A proline in a surface loop marks the site considered here on a cnidarian replication protein A 14 kDa subunit-like protein. Beside it lie short strands and an acidic loop. The binder is an antibody Fv, numbered sequentially along each chain. Every structure is computed, and each mutation's effect is inferred from prediction rather than measured.

Target: MEAKQYVNGAMLSSNIGRSVCAIGKVTSMNPNGMGFQIMLADGKIVKVQLEEQLDEPLEGYVQLIARVNRDTSLTAQNLVSFGSGEIDLEIFNKTLNTMTTYPEFFSNVPGVA

Starting design: VH: DVQLQESGPSLVKPSQTLSLTCSVTGDSITLSTWSWIRKFPGNRLEYMGYVESDGDTGYNPSLKSRISITRDTSKNQYYLDLNSVTTEDTATYYCANLYYGYWGQGTLVTVSA VL: DIVLTQSPATLSVTPGNSVSLSCRASQSVSRRLHWYQQKSHESPRLLIKYATRSMSGIPSRFSGSGSGTDFTLSINSVETEDFGMYFCQQSYSSVLTFGGGTKLEIK

Modelled complex:
């Protein structure tokens, strides 16, 4: 697996069909057990589809590798919970904007597999 | 703190539409998934359906053609419409956020001629 | 639909004693089984999610166990405020269902 681009919600439409890396805060899980919603670094709420149901509640902050669907929802390929850890999404979003502006300096971003 | 409050008529005639409002305070309804549940006489609970952060809905198939769940994000409210009611729709109706475990106080709706 | 059968229907207990409430699913729901308390004239209160995870603010005397088809809610040293209805709920199928409830009452 090569490094994936980290994205916020505004970057999803330019990444349709690609696998991306995202960090967000879980805001809800769907009653059908096959999806959840996260708030990405720019505050956008995005739907995430799971390929398998989870046997533990998904809460707090997560990192995911996901494919961007045509409706800009995500299909999770890999998911890691930060447990009780908190992520400063505002700072992370500023970092993303810097990396988008200067891509030659950030081609291998930590935390992407 | 998040609070939910059901409102609407307590008496509805058979064949009419039962219409209820859930008013949410303390958080935006656009951040999560919100549900309707009802409790029949005799303590039987039935899940009715939900509306997601983006307005997409899912309904219990047993209610499929009779139920509609909508929302007004400017009022931070979501709604239940149940068409063509019969006396068997007499129940206490709850709005809820099942992910966080928040429930309204419930409102008794009686369907009677 | 997945049927959740709760037993006993009524459980009489003297405060200070411990009890166990049963929920049995008609098919496996894995760990996607949740417990609620509902006292008279109150809304349901989520106690335990995913079979064993206590919600914040729930007294430690409440605990859940089980997986698959057989689940138990245990209350160690029942207190007077614990009397009321207890429901299990599954979120394994897209059609969420609830058990018929167990009434916990003072002996």

The starting design is the first reference, and each mutant is made from and compared with the reference current at the time.

## Heavy-chain Y50→R and light-chain R53→Q

With heavy-chain Y50→R and light-chain R53→Q, predicted binding strength is far below the reference. Heavy-chain Y50 in CDR-H2 ordinarily rests on target P31, and light-chain R53 in CDR-L2 on target P57. The mutant cannot be placed reliably, and neither mutation can be blamed alone.

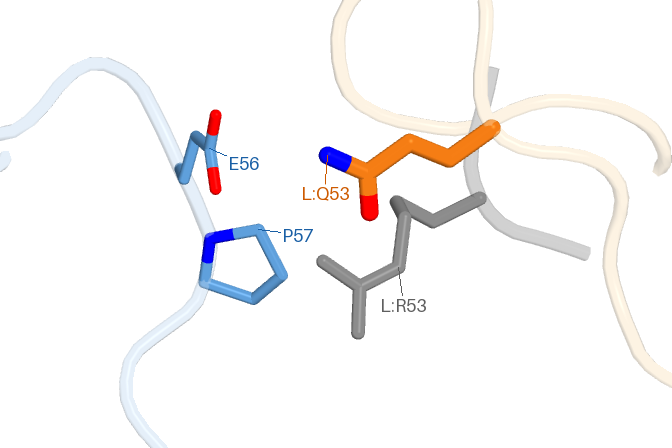
Light-chain R53→Q near target E56 and P57, with the old side chain gray, the new one orange and target residues blue. Here and below, any dashes link polar atoms that lie close in one sampled model; the text counts only contacts that most of the models share.

## Light-chain R31→Y

Light-chain R31→Y weakens predicted binding. This CDR-L1 arginine hydrogen-bonds to the backbone of target D55 and forms a salt bridge with E56. Tyrosine lies along target L54 to P57 and finds backbone hydrogen bonds, but the broader contact apparently cannot replace a positive charge beside an acidic loop.

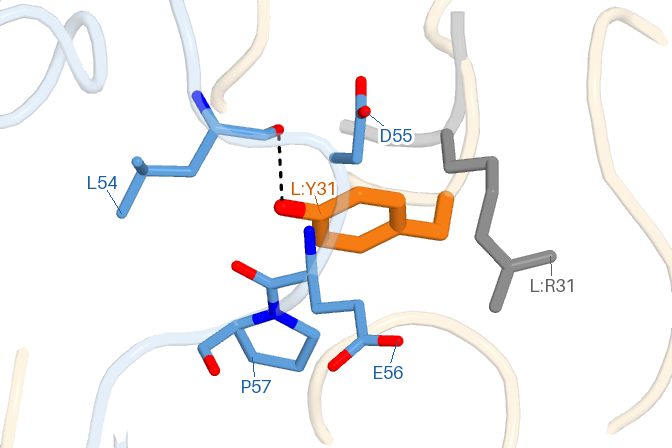
Light-chain R31→Y with target L54, D55, E56 and P57.

## Light-chain R31→K

With light-chain R31→K, affinity is expected to stay about the same, and the reference stands. Lysine gives up the arginine's bonds and only grazes target D55. Set beside the tyrosine result, this suggests that charge matters more here than any particular bond.

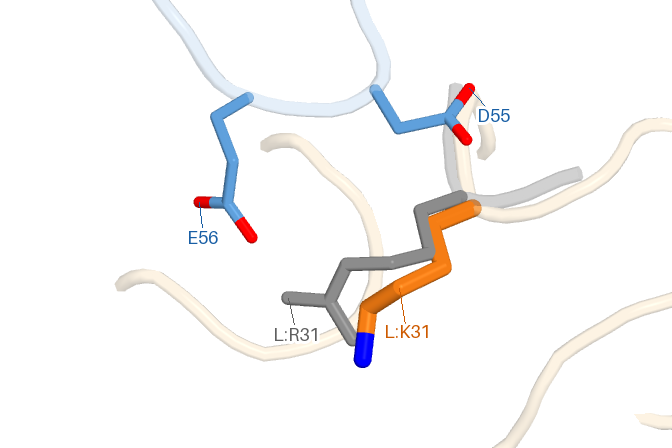
Light-chain R31→K with target D55 and E56.

## Light-chain R31→Y and Y50→F

The mutant combining light-chain R31→Y and Y50→F comes out behind the reference in modelled affinity. Light-chain Y31 sits much as it did alone. In CDR-L2, Y50 covers target D55, E56 and P57, whereas phenylalanine keeps only P57. Since R31→Y is unfavorable by itself, the cost of removing the hydroxyl is unclear.

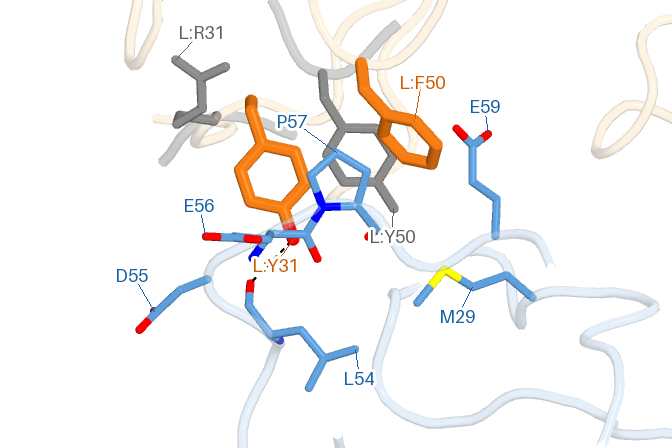
Light-chain R31→Y and Y50→F with target residues including L54, D55, E56 and P57.

## Light-chain Y92→D

According to the prediction, light-chain Y92→D makes the binder better at holding the target, and this mutant becomes the reference. Either CDR-L3 residue hydrogen-bonds to target Q53 through its own backbone, while light-chain K49 loses contact with target P57 and E59. These contacts do not explain the gain.

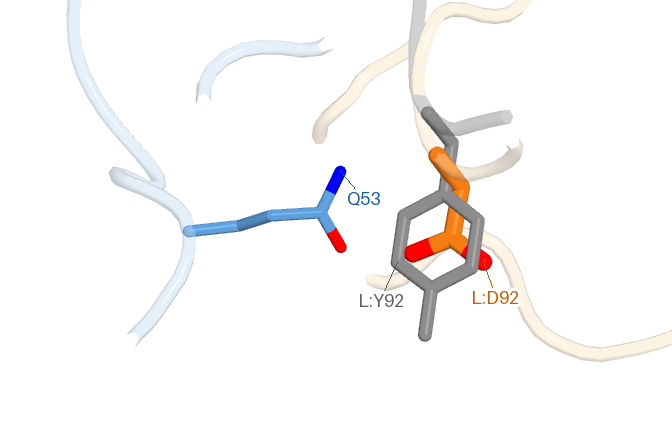
Light-chain Y92→D with target Q53.

## Heavy-chain E52→Y

Under heavy-chain E52→Y, modelled engagement of the target falls sharply. The CDR-H2 glutamate hydrogen-bonds to target N30 and pairs with the charge of K47. Tyrosine leaves no dependable model of the complex, plausibly because a bulky neutral ring cannot fill that role.

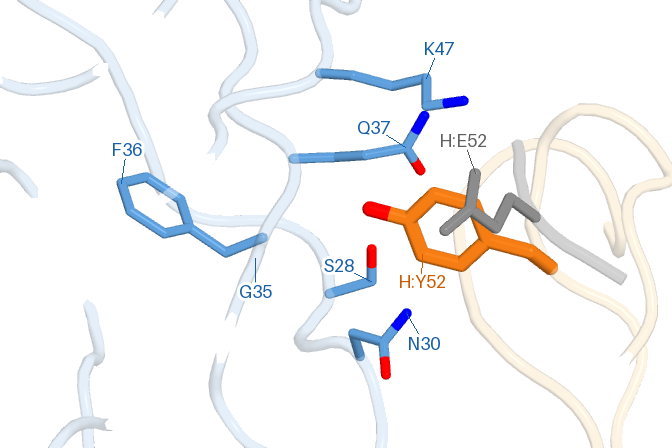
Heavy-chain E52→Y with target residues including N30, Q37 and K47.

## Light-chain S93→R

The light-chain S93→R mutant seems level with the reference in predicted binding strength and is not retained. Serine in this CDR-L3 position merely brushes target N32, and arginine brushes N32 and Q53, so the position appears peripheral. Meanwhile, light-chain R53 trades a salt bridge with target E56 for one with E59.

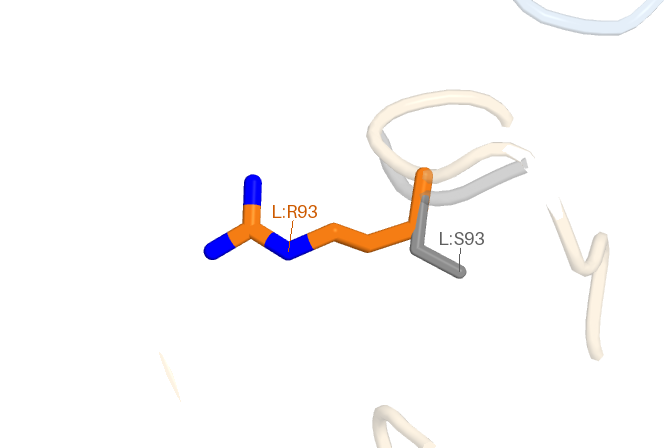
Light-chain S93→R, with no target residue near enough to be drawn.

## Heavy-chain D54→T

Heavy-chain D54→T lowers computed affinity. Threonine still lies against target K47 but cannot form the salt bridge made by this CDR-H2 aspartate. Touching the lysine seems insufficient without a complementary charge, even though heavy-chain S53 gains a hydrogen bond to target Q37.

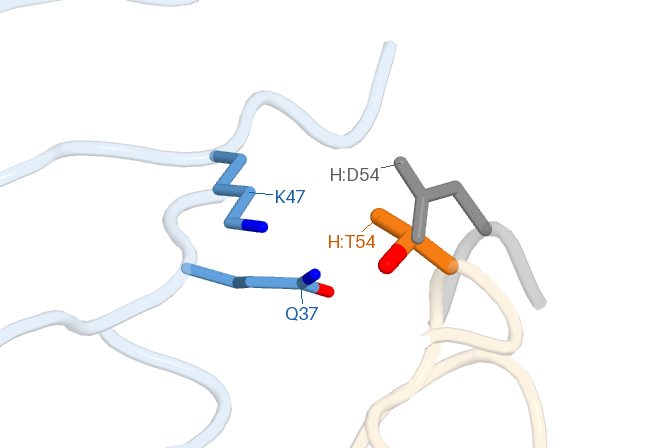
Heavy-chain D54→T with target Q37 and K47.

## Light-chain D92→F

With light-chain D92→F, affinity is expected to decrease. Phenylalanine keeps the backbone hydrogen bond to target Q53 and adds packing against it. Light-chain K49 regains its contacts, but light-chain R32 loses a salt bridge with target D55. Both aromatic residues tried here trail aspartate, which may act indirectly by positioning that arginine.

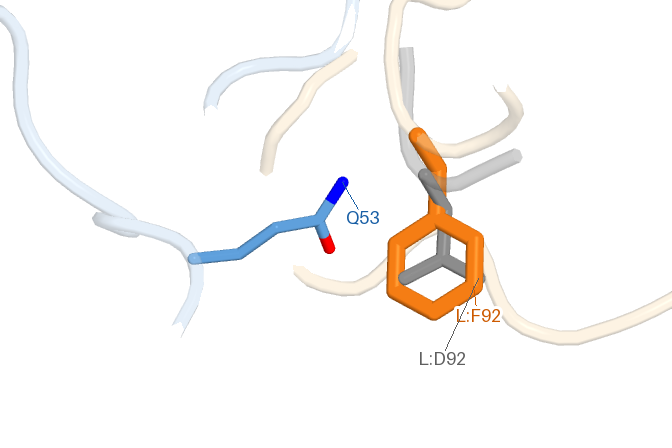
Light-chain D92→F with target Q53.

## Heavy-chain S53→E and Y99→K

The mutant carrying heavy-chain S53→E and Y99→K comes out far behind in predicted affinity, with no trustworthy placement on the target. S53 in CDR-H2 makes only marginal contact, whereas Y99 in CDR-H3 lies across target T27, S28 and M29 and hydrogen-bonds to the backbone of L58. Losing the ring is the likelier cause, but the pairing prevents a firm assignment.

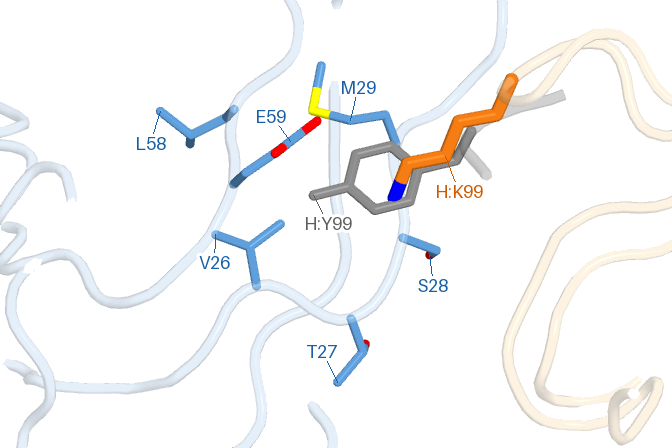
Heavy-chain Y99→K with target V26, T27, S28, M29, L58 and E59.

## Light-chain R53→Y and L96→V

Together, light-chain R53→Y and L96→V give a better predicted hold on the target, and both pass into the reference. Tyrosine replaces the salt bridge to target E56 with packing on that residue and still covers P57, as suits a flat ring beside a proline. Valine in CDR-L3 preserves the leucine's contact with target P31, and light-chain K49 returns to target P57 and E59. The gain cannot be credited to either mutation separately.

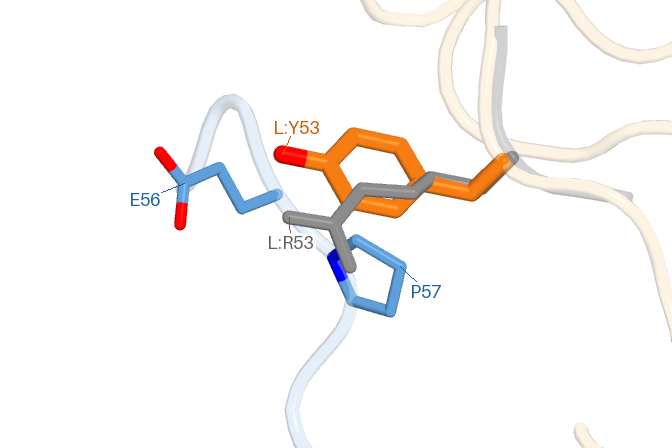
Light-chain R53→Y with target E56 and P57.

## Heavy-chain Y99→Q

With heavy-chain Y99→Q, computed engagement of the target drops steeply. Glutamine touches target M29 and hydrogen-bonds to its backbone, but abandons T27, S28 and L58. Heavy-chain L31, S32 and T33 also lose hydrogen bonds to target T27 and S28, suggesting that the ring helps seat CDR-H1 along the strand.

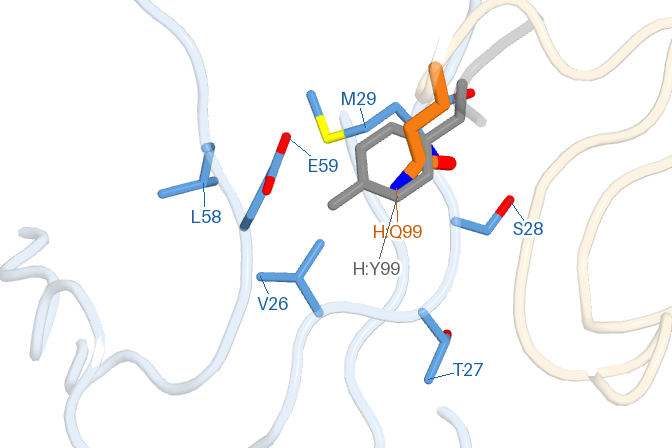
Heavy-chain Y99→Q with target V26, T27, S28, M29, L58 and E59.

## Heavy-chain D54→K

For heavy-chain D54→K, predicted binding strength is lower than for the reference. The lysine hydrogen-bonds to the backbone of target I45, but the salt bridge with target K47 disappears, as does the bond from heavy-chain E52 to target N30. As with threonine, the missing negative charge is the simplest explanation.

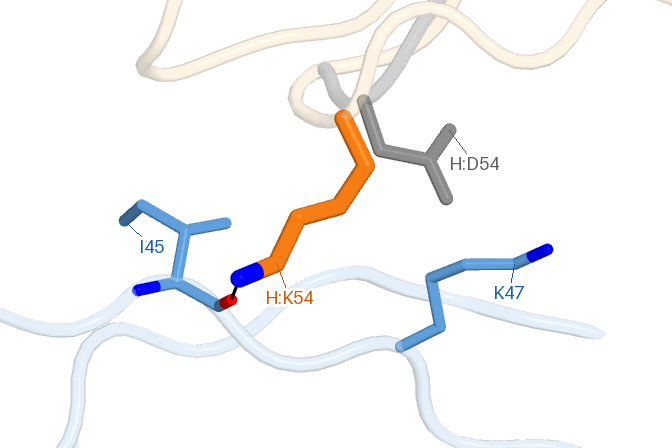
Heavy-chain D54→K with target I45 and K47.

## Heavy-chain S53→N

Heavy-chain S53→N improves predicted binding and is carried forward into the reference. Serine by now hydrogen-bonds to target Q37, and asparagine exchanges this for packing against Q37 and I45. A somewhat larger neutral side chain may fill the space over these strands more completely.

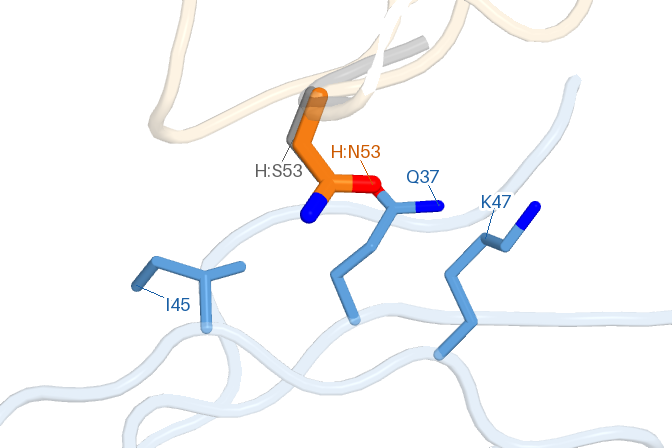
Heavy-chain S53→N with target Q37, I45 and K47.

## Heavy-chain E52→I

With heavy-chain E52→I, affinity is expected to fall greatly. Isoleucine hardly reaches target N30 and Q37 and loses the glutamate's hold on K47. CDR-H1 contacts also rearrange, with heavy-chain L31 leaving target T27 and I45. Together with the tyrosine result, this points to a need for a carboxylate between target N30 and K47.

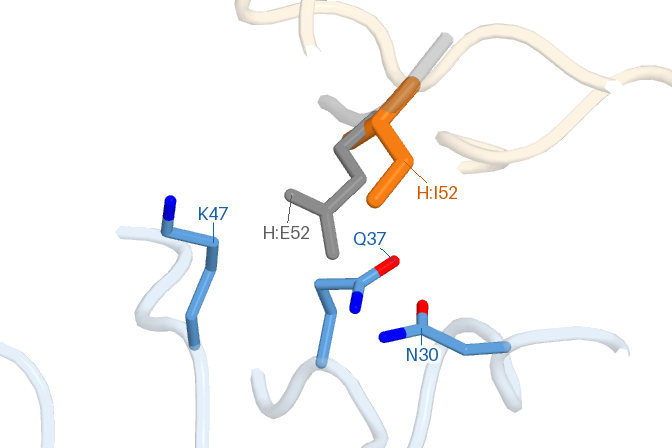
Heavy-chain E52→I with target N30, Q37 and K47.

## Heavy-chain Y99→F

The heavy-chain Y99→F mutant trails the reference in modelled affinity. Phenylalanine preserves the packing along target V26 to M29 but lacks the hydroxyl that bonds to the backbone of L58. The penalty is milder than with glutamine, so ring and hydroxyl each appear to contribute.

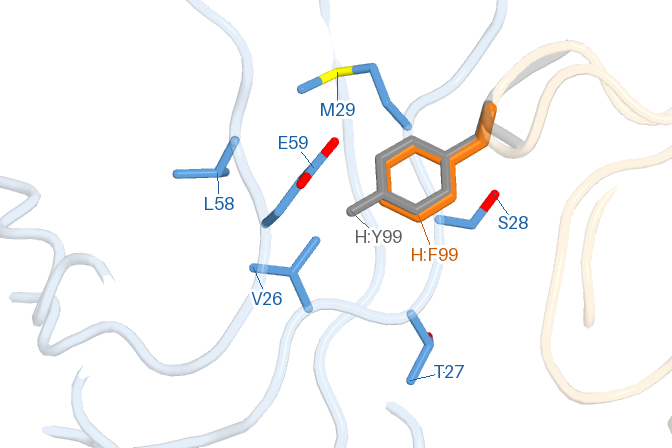
Heavy-chain Y99→F with target V26, T27, S28, M29, L58 and E59.

## Heavy-chain S35→F

According to the prediction, heavy-chain S35→F makes the binder much worse at holding the target. The CDR-H1 serine scarcely meets target P31. Phenylalanine packs against it, but heavy-chain Y47 loses that proline and heavy-chain T33 loses its hydrogen bond to target N30. The added ring probably crowds an already occupied pocket.

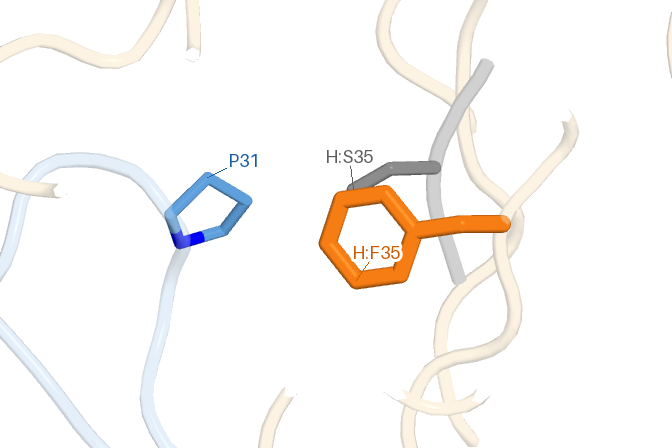
Heavy-chain S35→F with target P31.

## What the target wants

The best design carries light-chain R53→Y, Y92→D and L96→V with heavy-chain S53→N. Its interface is confidently modelled, and its predicted binding is far better than that of the starting design.

Final design: VH: DVQLQESGPSLVKPSQTLSLTCSVTGDSITLSTWSWIRKFPGNRLEYMGYVENDGDTGYNPSLKSRISITRDTSKNQYYLDLNSVTTEDTATYYCANLYYGYWGQGTLVTVSA VL: DIVLTQSPATLSVTPGNSVSLSCRASQSVSRRLHWYQQKSHESPRLLIKYATYSMSGIPSRFSGSGSGTDFTLSINSVETEDFGMYFCQQSDSSVVTFGGGTKLEIK

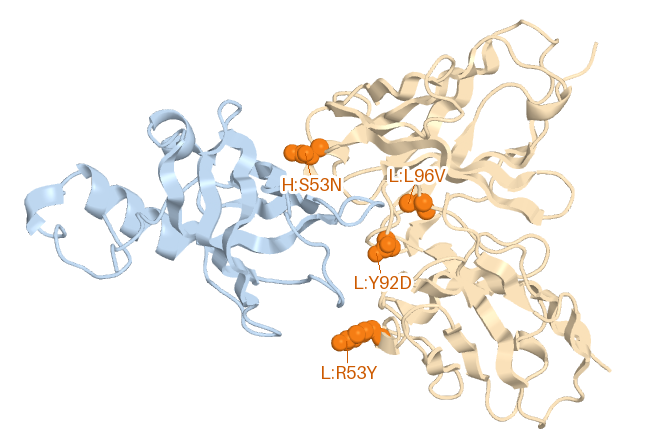
The final complex, with the target pale blue, the binder pale orange and side chains that differ from the start as orange spheres.

The predictions favor tyrosine at heavy-chain 99, with its ring on the target's V26 to M29 strand and its hydroxyl at L58, and CDR-H1 bonded along the same strand. They favor acids around target K47, above all heavy-chain E52 and also D54, with asparagine at heavy-chain 53 covering target Q37 and I45. Target P31 is enclosed by heavy-chain Y47, Y50 and L98 and light-chain V96, and a small residue suits neighboring heavy-chain 35.

Along the target's Q53 to P57 loop, the predictions favor a positive charge at light-chain 31 and aspartate at light-chain 92. Light-chain Y50 and Y53 cover target P57, although the benefit of Y53 is seen only together with V96. The changes to avoid are removing the acids facing target K47, replacing heavy-chain Y99, and introducing aromatic rings at heavy-chain 35 or light-chain 31 and 92, where extra contact accompanies weaker predicted binding.